A tryptophan in one of the target's helices, with a phenylalanine one turn away, is the landmark of this site. The target is a nucleotidyltransferase domain protein from Leptospira wolbachii, and the binder is a nanobody. All structures and binding effects here are predictions from modelled interfaces, not measurements.

Target sequence: MAGLFFFQNRDVLKMIQNEIKEKLRQIAKSHEKDGLEIIGYFGSFATNSENNKSDLDVLFRTTKIAADKYPGWKIFNLYEEVRKELEEEFKLKVDLADIDALTEIGKKYIIPSVVYV

Starting nanobody: QVQLVESGGGLVQAGGSLRLSCAASGRGFSDYNMGWFRQAPGKEREFVAAISGRDGLAYYADSVKGRFTISRDNAKNTVYLQMNSLKPEDTAVYYCAALRPGGGYRDDDDGVYWGQGTQVTVSS

Modelled complex:
């Protein structure tokens, strides 16, 4: 128990990019049936400029499966479920960004920095 | 409790633009998912657009993609709907809605707050 507590001390700042990608892939796989795809992560973790207050910024998209399964407001049920799973896995706040809803400014600054999964 | 007041509706010619505003009162505006719905005479209320409180994620009905933009200003407790390239089919009463963040939409509409609506009329 004590050893797990030290490893669970939520120091994502020391997590290597391959470990982040593997955890993202695992969660993405469990949501393929829901039509949600995780593209990668960006922001401070992708540029190795994170600190102990940084959020993990995750880039995603949805497919027609999600649109059919979660019409209207119901899409937020899917987003909240995925966000909660990511926050539990990484032990920090997670922000989601939809690649298909990015502004032109968002595309300019987010897309070049993405670490793809 | 959240109270919502829409404004900005009116009469506009096809091809024109309108900007709807929804002023929210009450605590925790930034935590609410906000949305716009519309209801034309004799039709069921239909979803138009929504924006999340946490991330600012926007989502649109297919019929309005590329023409409408939802945005929010958490400092002013206000959500906006910029409507461009309006068509006569967009004529409806537009309702602002607020949904508590903790589980999204529920089937029985519990936790959804509605405004009184604002009329948008698009003439040929």
């Amino acid at each position: 128990m004590a050893g797990l507590f030290f490893f669970q001390n939520r120091d994502v700042l020391k997590m290597i990019q391959n470990e982040i990608k593997e955890k993202l892939r695992q969660i993405a796989k469990s949501h393929e049936k829901d039509g949600l795809e995780i593209i990668g992560y960006f922001g401070s973790f992708a540029t190795n400029s994170e600190n102990n207050k940084s959020d993990l910024d995750v880039l995603f998209r949805t497919t027609k499966i999600a649109a059919d399964k979660y019409p209207g407001w119901k899409i937020f049920n899917l987003y909240e479920e995925v966000r909660k799973e990511l926050e539990e896995e990484f032990k920090l706040k997670v922000d989601l960004a939809d690649i298909d809803a990015l502004t032109e400014i968002g595309k300019k600054y987010i897309i070049p920095s993405v670490v793809y999964v | 409790q959240v109270q919502l007041v829409e404004s900005g509706g009116g009469l506009v010619q096809a091809g024109g633009s309108l900007r709807l505003s929804c002023a929210a009162s009450g605590r925790g505006f930034s935590d609410y998912n906000m949305g716009w719905f519309r209801q034309a005479p004799g039709k069921e209320r239909e979803f138009v657009a929504a924006i999340s409180g946490r991330d600012g994620l926007a989502y649109y009905a297919d019929s309005v993609k590329g023409r409408f933009t939802i945005s929010r200003d958490n400092a002013k407790n206000t959500v906006y709907l910029q409507m461009n390239s309006l068509k006569p089919e967009d004529t409806a009463v537009y309702y602002c809605a607020a949904l508590r963040p903790g589980g999204g939409y529920r089937d029985d509409d519990d936790g959804v707050y509605w405004g009184q609506g604002t009329q948008v009329t698009v003439s040929s």

Numbering runs sequentially along each chain, without an antibody scheme. Substitutions are always in the binder and are made on the template, the best design so far.

## Design 1

Pro101 in CDR3 makes no steady target contact. Would P101A hurt how this binder sticks?

No, it is predicted to help, and Ala101 enters the template. The alanine makes no steady contact either, but the binder's Tyr105 now packs on the target's Asn77. Removing proline's rigid ring may let the loop settle differently.

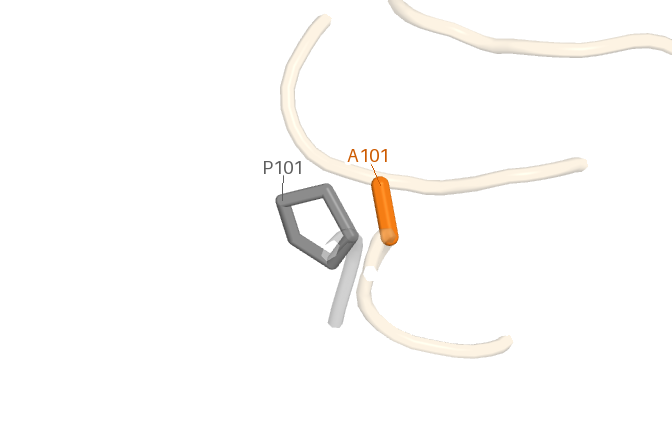
P101A is shown with the old side chain gray and the new one orange; no target residue, otherwise blue, is close enough to appear. Here and below, any dashes link polar atoms that lie close in one sampled model; the discussion ignores those that don't recur across predictions.

## Design 2

Ala58 in CDR2 grazes the target's Asp98 and Ala101, while Leu99 in CDR3 packs on its Trp73. If built, would A58S+L99M beat the template?

Probably not; they are predicted to be even, so the template stays. Ser58 has no steady contact, and Met99 still packs on Trp73, plausibly because one greasy side chain replaces another.

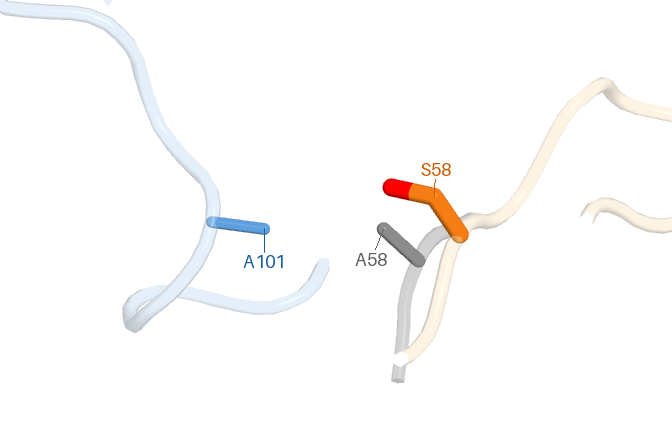
A58S is shown beside the target's Ala101.

## Design 3

Gly35 in CDR1 skims the target's Trp73, and Asp108 in CDR3 hydrogen-bonds to it through backbone. The binder's Tyr59 packs on the target's Ile75, and Tyr105 on its Trp73, Phe76 and Asn77. Does G35D+Y59G+Y105H+D108I lose affinity?

Yes, the predicted loss is large. No reliable pose emerges. Removing both tyrosines and placing a charge beside Trp73 could each be costly, but their effects cannot be separated.

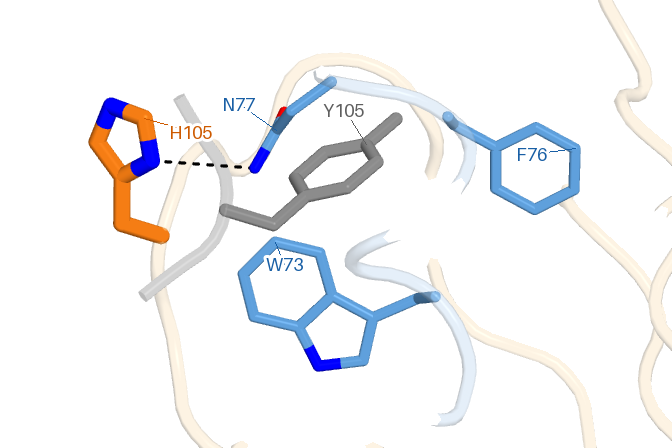
Y105H is shown with the target's Trp73, Phe76 and Asn77.

## Design 4

Ser52 in CDR2 rests on the target's Phe76, and Ala98 in CDR3 brushes its Trp73. Would S52W+A98Y hurt binding?

Yes, it is predicted to hurt badly. The model cannot place this binder with confidence, perhaps because two large rings crowd positions suited to small residues.

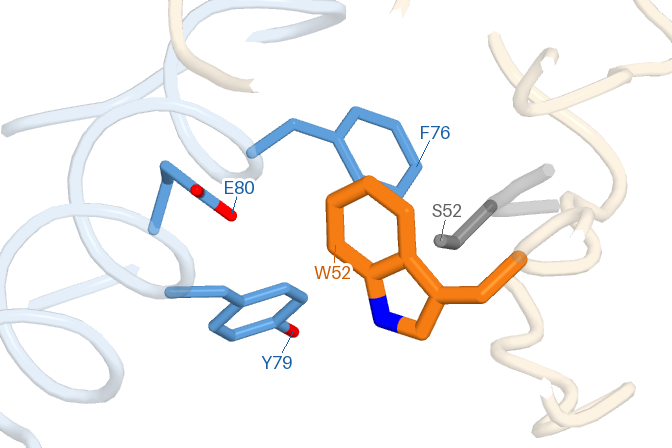
S52W is shown with the target's Phe76, Tyr79 and Glu80.

## Design 5

Asn33 in CDR1 packs on the target's Trp73 and Phe76. Asp55 in CDR2 forms a salt bridge with the target's Arg83, near its like-charged Asp95. Would N33Y+D55L outperform the template?

Probably not; it is expected to fall short. The pose is uncertain, so crowding by the tyrosine and loss of the charge pair are only possible explanations.

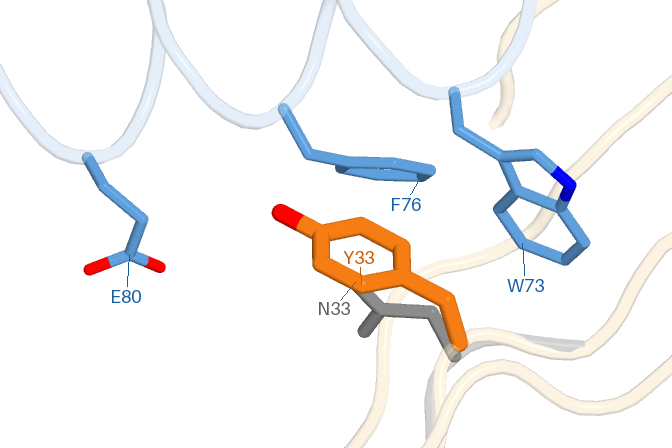
N33Y is laid onto the template's pose, with the target's Trp73, Phe76 and Glu80.

## Design 6

The binder's Gly35 lightly touches the target's Trp73. Arg54 in CDR2 bridges to the target's Glu87 and lies against its Arg83, despite their like charges. Does G35L+R54G lose affinity?

Yes, predicted affinity drops sharply, and no dependable pose is found. Leucine may not fit beside Trp73, and glycine cannot form arginine's salt bridge; either could matter.

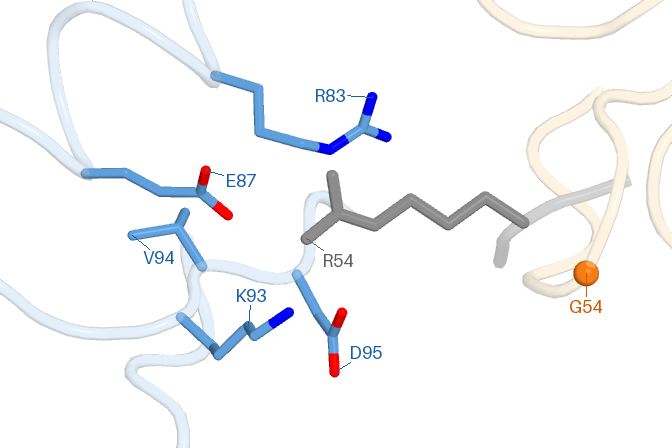
R54G is laid onto the template's pose, near the target's Arg83, Glu87 and Asp95.

## Design 7

The binder's Ser52 contacts the target's Phe76, and its Asp108 makes a backbone hydrogen bond to Trp73. Would S52D+D108N weaken binding?

No, it is predicted to have no real effect, and the template stays. Asp52 keeps the Phe76 contact and adds a salt bridge to the target's Arg83. Asn108 has no steady contact, and the binder's Asn33 leaves Trp73, so gains and losses may cancel.

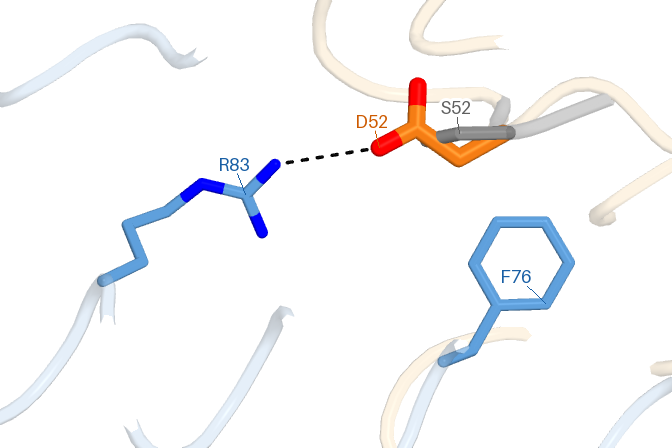
S52D is shown with the target's Phe76 and Arg83.

## Design 8

Arg106 in CDR3 makes a backbone hydrogen bond to the target's Lys74. If built, would R106Y beat the template?

Probably not; it is predicted to bind less well. No trustworthy pose results, and the contacts do not explain why, since tyrosine could in principle keep a backbone bond.

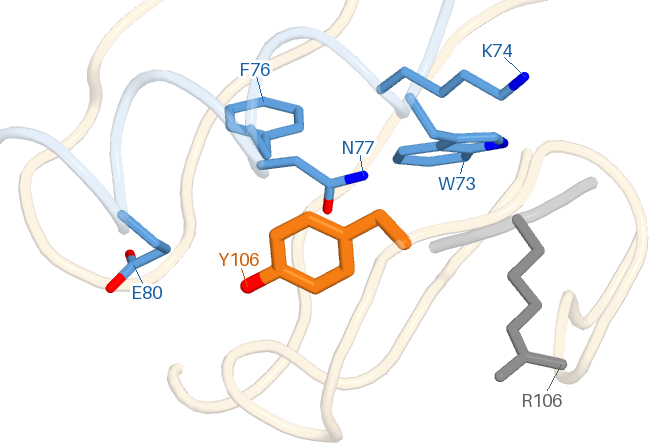
R106Y is laid onto the template's pose, with the target's Trp73, Lys74 and Asn77.

## Design 9

The binder's Asp55 pairs with the target's Arg83, and its Gly104 hydrogen-bonds through backbone to the target's Asn77. Its Gly53 and Gly111 have no steady contacts. Does G53A+D55G+G104D+G111L lose affinity?

Yes, a loss is predicted, and the pose is unresolved. Replacing three glycines may restrict the loops' shapes, but no single substitution can be blamed.

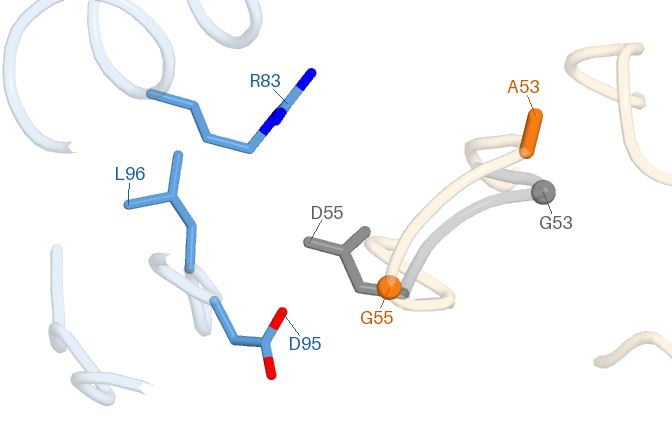
D55G and G53A are shown near the target's Arg83, Asp95 and Leu96.

## Design 10

The binder's Arg54 contacts the target's Arg83 and Glu87, while Gly103 in CDR3 just reaches its Asn77 and Glu80. Would R54Y+G103R hurt binding?

Yes, it is predicted to hurt. The placement is again unreliable. Both designs that replace Arg54 fare poorly, which suggests its charge is useful, though each carries a second substitution.

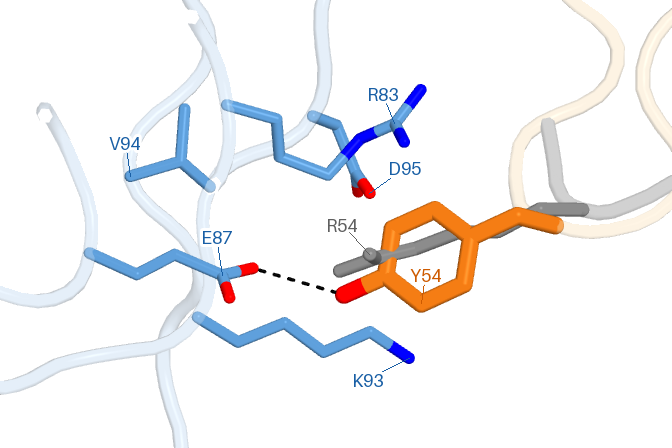
R54Y is shown near the target's Arg83, Glu87 and Asp95.

## Design 11

The binder's Asp55 pairs with the target's Arg83, Leu99 packs on its Trp73, Gly103 skims its Asn77 and Glu80, and Arg106 bonds through backbone to its Lys74. Would D55G+L99P+G103S+R106D beat the template?

Most likely, yes: predicted binding improves, and all four substitutions carry forward. Pro99 still packs on Trp73, joined by the binder's framework Phe47 as Asn33 lets go. The other three new residues make no steady contact. The contacts do not clearly explain the gain, but the Asp55 salt bridge appears dispensable.

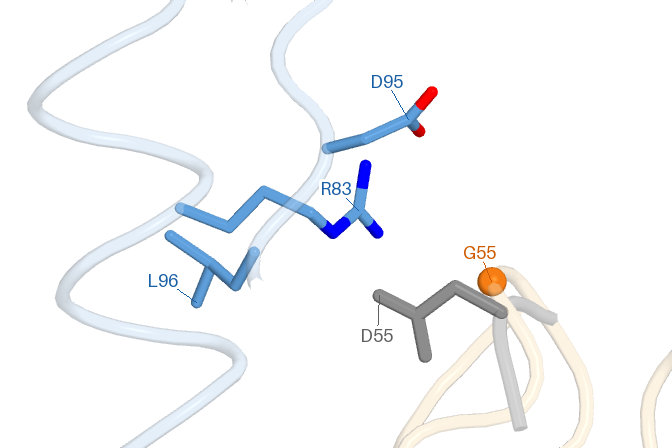
D55G is shown near the target's Arg83, Asp95 and Leu96.

## Design 12

The binder's Ser52 lies on the target's Phe76, and its Tyr105 now packs on Phe76 and the target's Glu80. Does S52P+Y105H lose affinity?

Yes, predicted affinity falls. Pro52 keeps the Phe76 contact, but His105 trades tyrosine's packing for a hydrogen bond to the target's Asn77, and the binder's Phe47 leaves Trp73. The lost aromatic packing may outweigh the new bond.

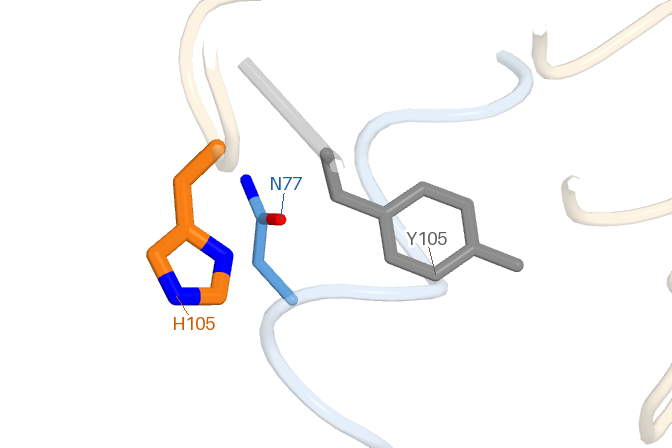
Y105H is shown with the target's Asn77, the template laid onto the new pose.

## Design 13

The binder's Gly35 grazes the target's Trp73, and Ala50 in CDR2 packs on Trp73 and Phe76. Also in CDR2, Leu57 lies against the target's Phe60, Tyr79 and Ala97, and Tyr59 against its Ile75 and Phe76. Would G35H+A50V+L57W+Y59H hurt binding?

Yes, severely, according to the prediction. No convincing pose is found. Three residues grow at a closely fitted hydrophobic surface, so crowding is a plausible cause.

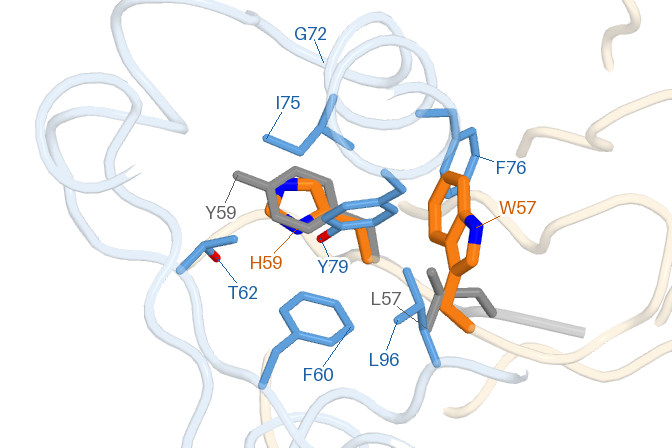
L57W and Y59H are laid onto the template's pose, with the target's Phe60, Ile75, Phe76 and Tyr79.

## Design 14

The binder's Ser52, Leu57 and Tyr59 together cover the target's Phe60, Ile75, Phe76, Tyr79 and Ala97, while its Asp108 now has no steady contact. Would S52N+L57Q+Y59F+D108S beat the template?

Probably not; it is predicted to fall far short, with no secure pose. Polar glutamine may suit leucine's hydrophobic patch poorly, though the other substitutions could contribute.

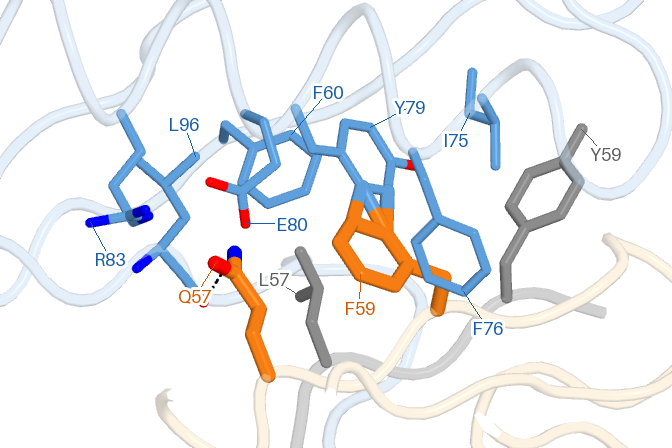
L57Q and Y59F are shown with the target's Phe60, Ile75, Phe76 and Tyr79.

## Design 15

The binder's Gly55 makes no steady contact, and its Pro99 packs on the target's Trp73. Does G55D+P99I lose affinity?

No, predicted affinity is preserved, and the template stays. Asp55 only brushes the target's Asp95 and Leu96, while the binder's Arg54 gains a salt bridge to the target's Glu80. Ile99 packs on Trp73, as leucine, methionine and proline do, suggesting that various nonpolar shapes will serve here.

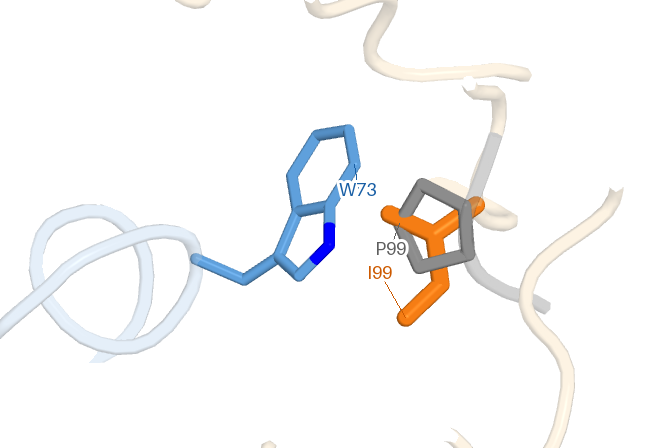
P99I is shown against the target's Trp73.

## Design 16

The binder's Asn33 and Tyr105 pack on the target's Phe76, with Tyr105 also reaching its Glu80. Leu57 sits on the target's Phe60, Tyr79 and Ala97, and the binder's Asp108 has no steady partner. Would N33G+L57Y+Y105I+D108T hurt binding?

Yes, the predicted damage is large, and the pose is uncertain. Reduced cover on Phe76 and a bulkier residue at binder position 57 are both suspects.

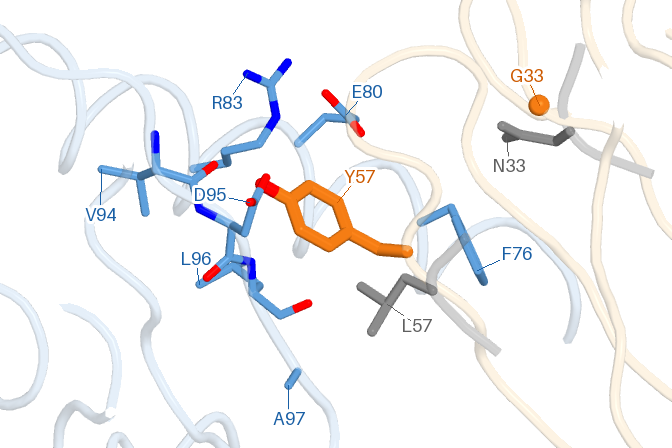
L57Y and N33G are shown with the target's Phe76, Leu96 and Ala97.

## Design 17

Neither Gly55 nor Asp106 of the binder holds a steady contact. If built, would G55D+D106Y beat the template?

Most likely, yes; it is predicted to bind better, and both substitutions are kept. Tyr106 packs on the target's Trp73 and Lys74 and makes a backbone hydrogen bond to its Asn77. Asp55 has no steady contact, but the binder's Arg54 and Asp108 gain salt bridges to the target's Glu80 and Lys74, respectively.

The ring's packing plausibly helps, although it is not tested alone on this template. Tyr106 is unfavorable in design 8, so its value seems to depend on its neighbors, perhaps the Pro99 and Ser103 added since.

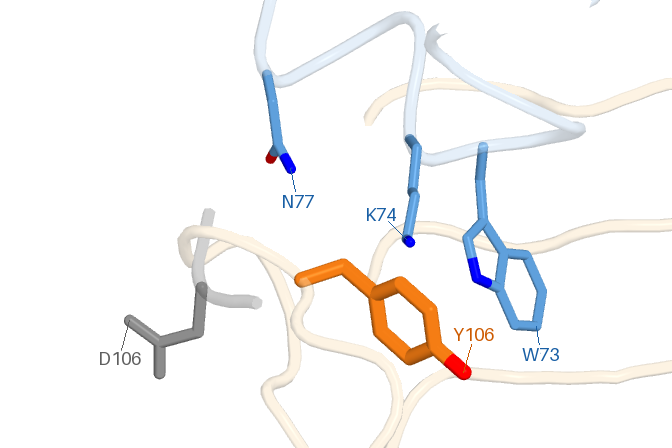
D106Y is shown with the target's Trp73, Lys74 and Asn77, the earlier template laid onto the new pose.

## Design 18

The binder's Tyr59 packs on the target's Ile75 and Phe76. Does Y59R lose affinity?

No, it gains predicted affinity and becomes the template. Arg59 keeps both contacts and adds hydrogen bonds to the target's Thr62 and Tyr79. Its long carbon chain probably supplies the packing while its tip reaches polar partners. The binder's Asp55 also gains a hydrogen bond to the backbone of the target's Leu96.

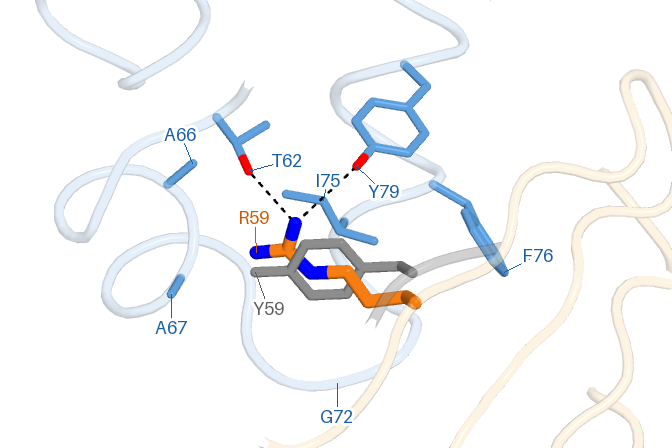
Y59R is shown with the target's Thr62, Ile75, Phe76 and Tyr79.

## What the predictions favor

Design 18 is the best overall, with a confidently modelled interface and far better predicted binding than the start. Its net change is Y59R+L99P+P101A+G103S+R106Y.

Final nanobody: QVQLVESGGGLVQAGGSLRLSCAASGRGFSDYNMGWFRQAPGKEREFVAAISGRDGLARYADSVKGRFTISRDNAKNTVYLQMNSLKPEDTAVYYCAAPRAGSGYYDDDDGVYWGQGTQVTVSS

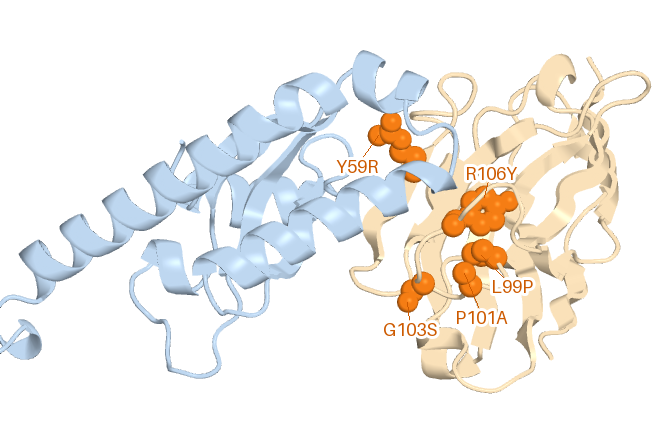
The final complex has the target pale blue, the binder pale orange, and side chains that differ from the start as orange spheres.

The predictions favor nonpolar and aromatic cover for the target's Trp73, supplied by the binder's Phe37, Ala50, Ala97, Pro99, Tyr106 and Val112. The target's Phe76 takes compact residues at binder positions 33, 50 and 52. Leu57 suits the patch formed by the target's Phe60, Tyr79, Leu96 and Ala97, while Arg59 combines packing with hydrogen bonds.

Around this core, the models favor complementary charges, with the binder's Arg54 facing the target's Glu80 and its Asp108 facing Lys74. Tyrosine is preferred at binder position 105, and at 106 only in the later CDR3 loop.

The predictions argue against enlarging the binder's Gly35, putting large rings at its positions 33, 52 or 98, and replacing its Arg54, Leu57 or Tyr105. These warnings come from combined substitutions, so each is tentative on its own.